Researcher: The target is a DUF3263 domain-containing protein from Streptomycetaceae: MSDERPRSGSDENPLSGAAASAAGAGGEPGGAEPGSGSGRELSERDRAVLDIAGRTWTGPGPRERAIRERLDLSPTAYFQLLNALIDDPRALRHAPVTVNRLRAERDRQRAAR

The starting minibinder is: MSFEELSEEEKEKEIKKAMKKIERAIKKIKKRYGDKIKKLSLLELAELVYKELGGLEEEFYPLFFDMVEDALKQ

Modeller: Every structure and binding outcome here comes from computation, with nothing measured.

Researcher: The first variant makes the binder substitutions I15Y, F60E and P62F. I15, in helix 1, rests against target R108, Q109 and A112; loop residue F60 grazes target Q109; and P62, in helix 4, meets target R106. Where does it land relative to the start?

Modeller: Far above it in predicted binding, so it becomes the parent sequence. Y15 keeps the old contacts and adds a hydrogen bond to target E105. F62 spreads across target N83, I86, E105, R106 and Q109, with a backbone hydrogen bond to Q109. Its ring plausibly fills space that proline leaves open, though no single substitution can take the credit.

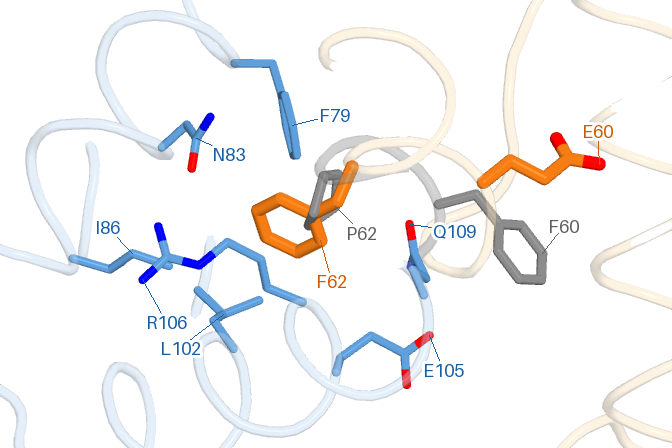
Binder P62F and F60E near target N83, I86, R106 and Q109, with old side chains gray, new ones orange and target residues blue. Each close-up shows one of several predicted models, with close polar atoms joined by dashes; the description keeps to bonds found in a majority of the models.

Researcher: Binder E12, in helix 1, brushes target A112, while V68, in helix 4, has no lasting target contact. Suppose someone swaps in E12R and V68L. Is that an upgrade?

Modeller: Yes, a predicted upgrade, and both carry forward. Neither new residue touches the target consistently, so the contacts don't explain the gain.

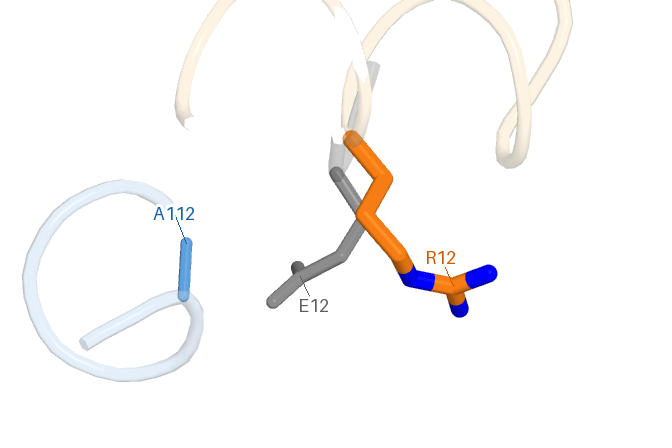
Binder E12R with target A112.

Researcher: Binder Y61, in helix 4, leans on target F79. Up, down or flat after Y61Q?

Modeller: Up, by prediction, and it joins the parent sequence. Q61 still meets target F79 and adds a hydrogen bond to target N83, while binder L56 also settles against F79. The slimmer amide probably suits this partly polar spot and leaves room for the leucine.

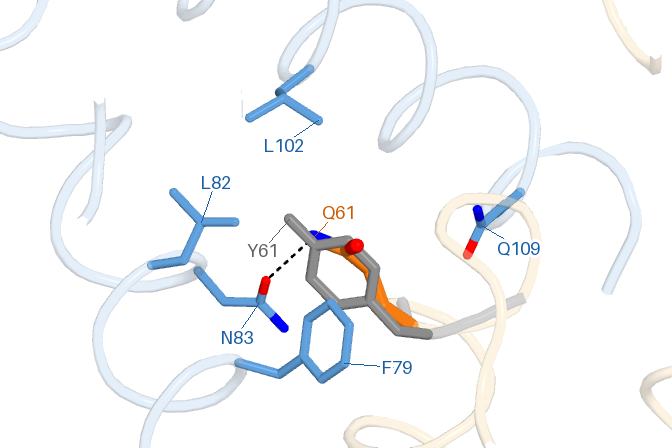
Binder Y61Q among target F79, L82 and N83.

Researcher: Binder L43, in helix 3, contacts target T76, A77 and Q80, and binder F62 sits among target N83, I86, L102, E105, R106 and Q109. Where does L43I with F62K land?

Modeller: Far below the parent sequence in the predictions, with no reliable bound arrangement. Putting a charge in place of a ring beside target I86 and L102 is a likely cause, but L43I could contribute.

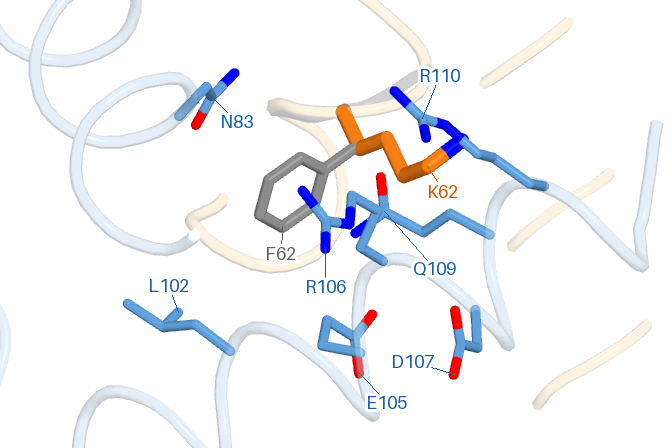
Binder F62K, overlaid on the parent's pose, near target N83, L102, R106 and Q109.

Researcher: Binder loop residue E59 has a backbone hydrogen bond with target Q109. Would E59Q be an upgrade?

Modeller: No, more of a wash as modelled, so E59 stays. The bond persists with glutamine, suggesting that the charge here matters little.

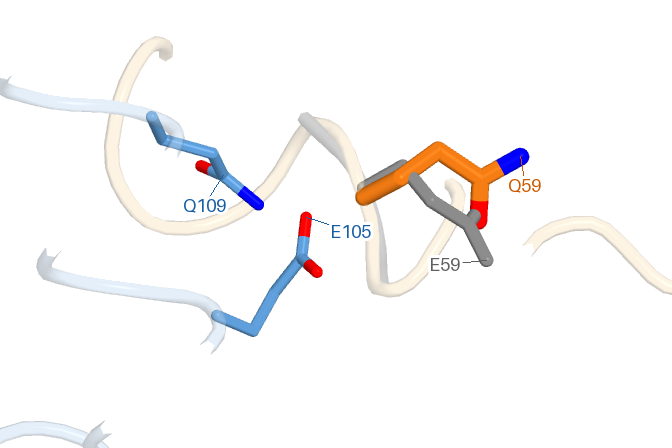
Binder E59Q beside target E105 and Q109.

Researcher: Next along the binder loop, E60 only skims target Q109. Up, down or flat after E60L?

Modeller: Down, in predicted binding. L60 is just as peripheral, but binder E58 loses its salt bridge to target R101 and its contact with target L102, and binder M19 leaves target A112. Glutamate may help indirectly by keeping the loop in position.

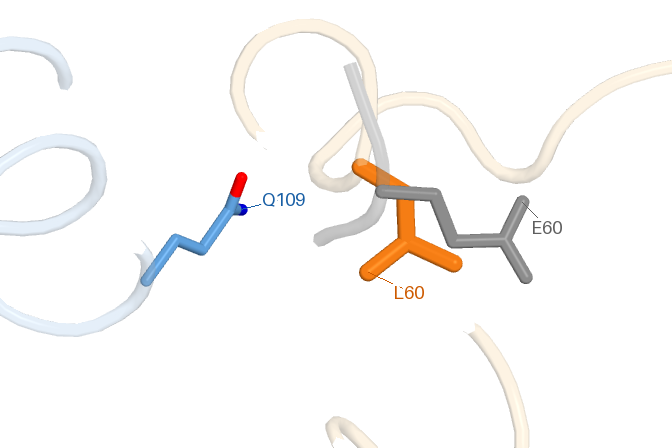
Binder E60L beside target Q109.

Researcher: Where does E60Y land, with a ring replacing that same glutamate?

Modeller: Far below the parent sequence, as computed. Y60 hardly reaches target Q109, binder E58 loses its backbone hydrogen bond to that residue, and binder M19 again leaves target A112. A bulky side chain may unsettle the loop while gaining nothing itself.

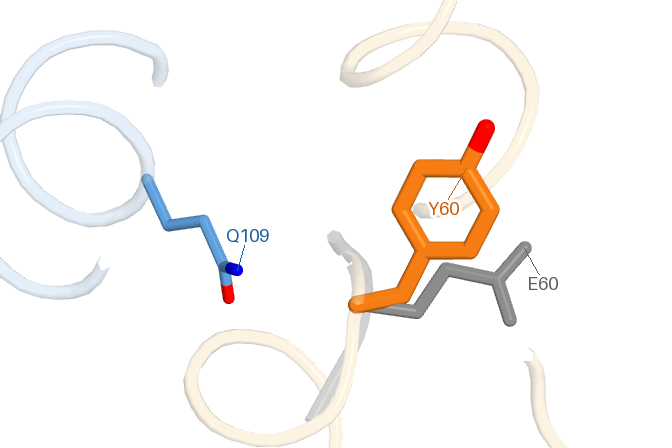
Binder E60Y beside target Q109.

Researcher: Binder Y15 hydrogen-bonds to target E105 and lies against R108, Q109 and A112 on the same target helix. Suppose someone swaps in Y15R. An upgrade?

Modeller: No, a large predicted downgrade. R15 forms a salt bridge with target E105 but sits near the positive charge of target R108. Binder F3, E4 and E8 gain contacts, while binder M19 and E58 lose some. Repulsion and the missing ring probably outweigh the gains.

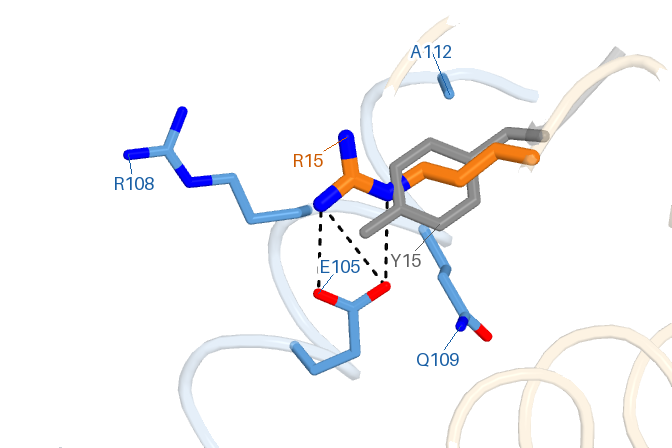
Binder Y15R among target E105, R108, Q109 and A112.

Researcher: Binder loop residue L56 touches target F79 and has a backbone hydrogen bond with target R63. Binder E60 grazes target Q109, and binder F65, in helix 4, covers target T76, F79 and Q80. Up, down or flat after L56M, E60A and F65W?

Modeller: Down, the prediction says. M56 retains target F79 but loses the bond to target R63, while A60 and W65 keep their predecessors' contacts. The lost bond may matter, but the three effects can't be separated.

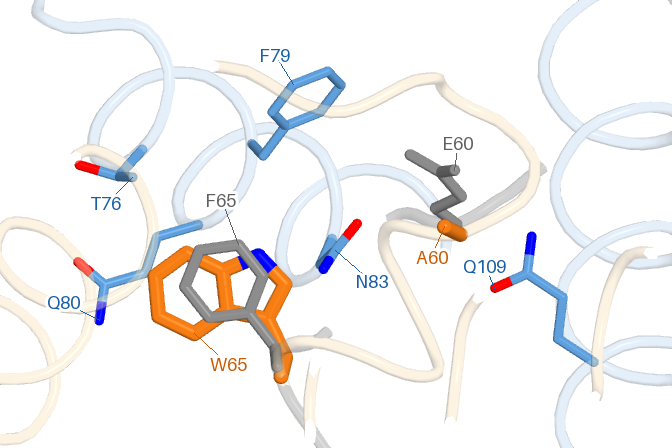
Binder F65W and E60A with target T76, F79, Q80 and Q109.

Researcher: In binder helix 3, L43 rests on target T76, A77 and Q80, and E47 hydrogen-bonds to target S74 and T76. Binder L56 engages target R63 and F79. Where does a variant with L43E, E47S and L56V land?

Modeller: On par in predicted binding, so the parent sequence stays. E43 only brushes target Q80, and S47 target T76. V56 keeps the backbone bond to target R63 but lets go of target F79. The lost contacts may be dispensable, unless the substitutions offset one another.

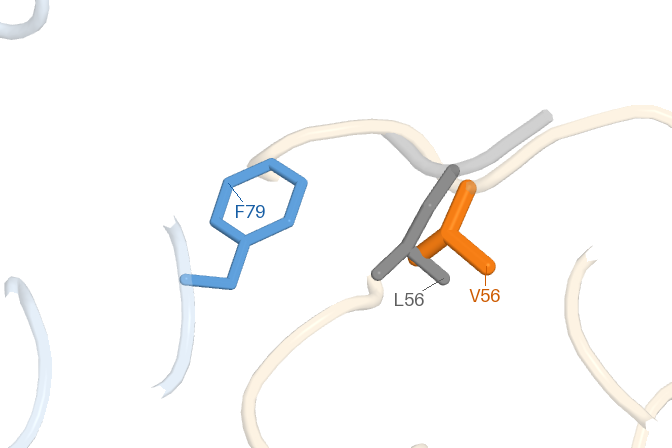
Binder L56V beside target F79.

Researcher: Suppose L43P alone replaces that binder leucine over target T76, A77 and Q80. Is that an upgrade?

Modeller: No, the prediction is a wash, and it isn't kept. P43 has just a glancing contact with target Q80, and binder F64 parts from target T76. Proline often disrupts helices, so its tolerance suggests that little depends on this side chain.

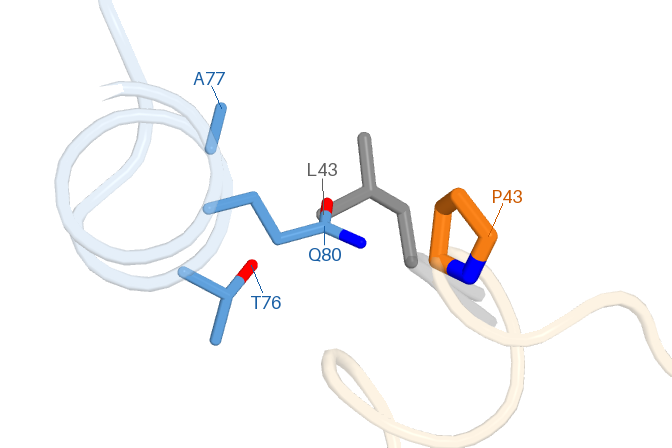
Binder L43P near target T76, A77 and Q80.

Researcher: And for the same leucine, up, down or flat after L43R?

Modeller: Flat, as modelled, so L43 remains. R43 only skims target T76, A77 and Q80. This looks like an interface edge, where a charge can presumably face water.

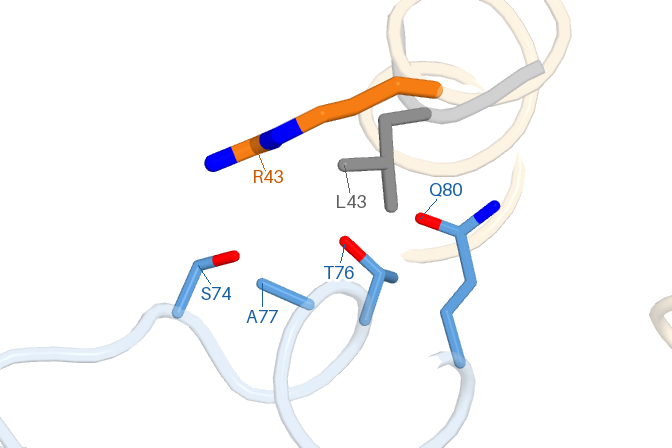
Binder L43R near target S74, T76, A77 and Q80.

Researcher: Back to binder L56, with its backbone bond to target R63 and its contact with target F79. Where does L56Q land?

Modeller: Below the parent sequence, by prediction. Q56 loses both interactions and merely grazes target P60, while binder F64 leaves target T76. Since the valine variant keeps the backbone bond and holds level, loop geometry may matter more than touching target F79.

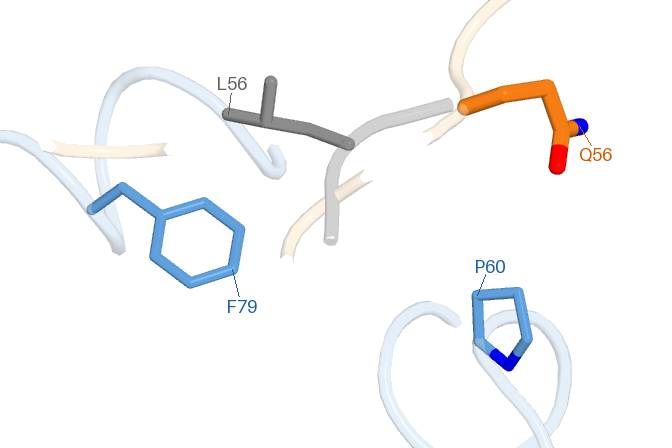
Binder L56Q with target P60 and F79.

Researcher: Suppose L56I replaces that leucine, and E60Q the binder glutamate at the fringe of target Q109. Would that be an upgrade?

Modeller: No, a large computed downgrade. I56 has no lasting target contact, Q60 stays marginal, and the binder shifts. Its Y15 trades target E105 and R108 for R113, its Q61 bonds to target R63, and its F62 reaches target L82. Either substitution might reshape the loop; branching near the backbone isn't a sufficient explanation, since valine shares it.

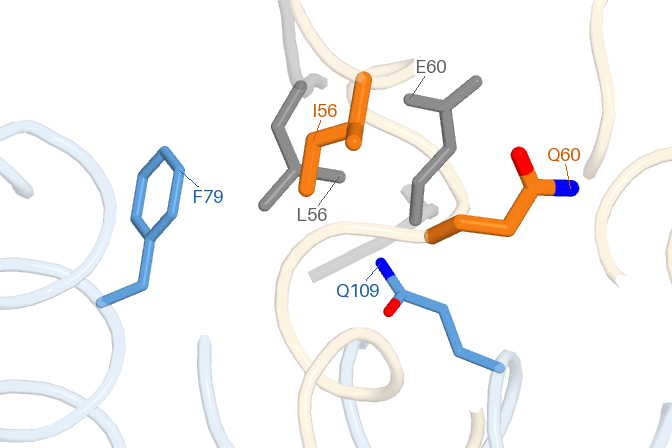
Binder L56I and E60Q with target F79 and Q109.

Researcher: Binder F62 nestles among target N83, I86, L102, E105, R106 and Q109. Up, down or flat after F62H?

Modeller: Far down in predicted binding, and no trustworthy placement emerges. This substitution isolates position 62, and suggests that a smaller, more polar ring serves poorly beside target I86 and L102.

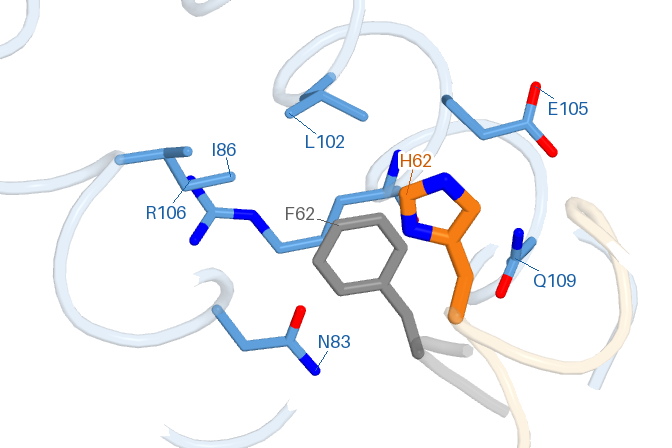
Binder F62H, overlaid on the parent's pose, among target N83, I86, L102 and R106.

Researcher: In binder helix 4, Q61 engages target F79 and N83, F62 occupies that same patch, and L63 contacts target Q109 and R113. Where do Q61M, F62S and L63Y land together?

Modeller: Far below the parent sequence, as predicted, with a complex too uncertain to read contacts from. Losing the phenylalanine fits the other replacements of F62, although the neighbouring substitutions may add harm.

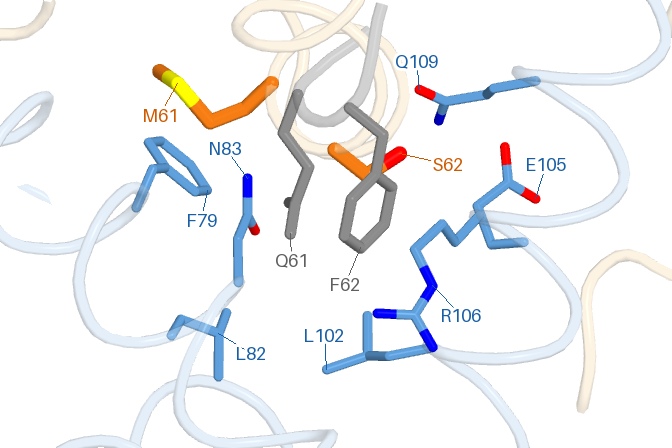
Binder F62S and Q61M, overlaid on the parent's pose, near target F79, N83, L102 and Q109.

Researcher: Which design is best overall?

Modeller: The one carrying E12R, I15Y, F60E, Y61Q, P62F and V68L. It is predicted to bind far better than the start, with a confidently modelled interface: MSFEELSEEEKRKEYKKAMKKIERAIKKIKKRYGDKIKKLSLLELAELVYKELGGLEEEEQFLFFDMLEDALKQ

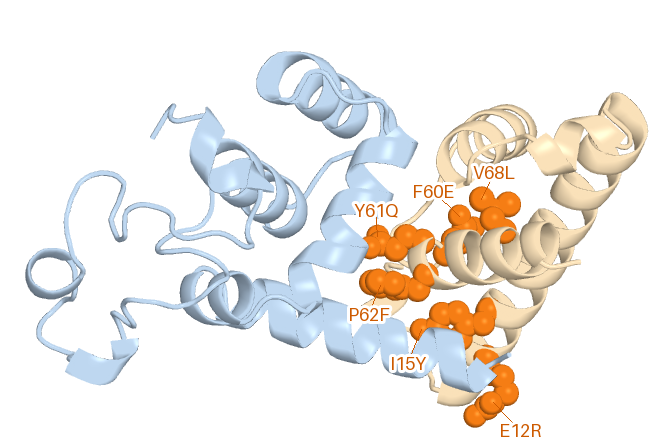
The final complex, with the target pale blue, the binder pale orange and side chains that differ from the start as orange spheres.

Researcher: What does this target want from a binder?

Modeller: The predictions favor a large hydrophobic ring, phenylalanine, at binder position 62 against target I86 and L102. They also favor glutamine at binder 61 to bond with target N83, and tyrosine at binder 15 to pair with target E105 while lying along target R108. In the binder loop, they favor glutamate at 60 and a residue at 56, such as leucine, that preserves the backbone bond to target R63. Binder position 43 appears permissive, and 59 accepts glutamine.

On the binder, they argue against small or polar replacements at 62, arginine at 15, leucine or tyrosine at 60, and substitutions that pull 56 away from the target.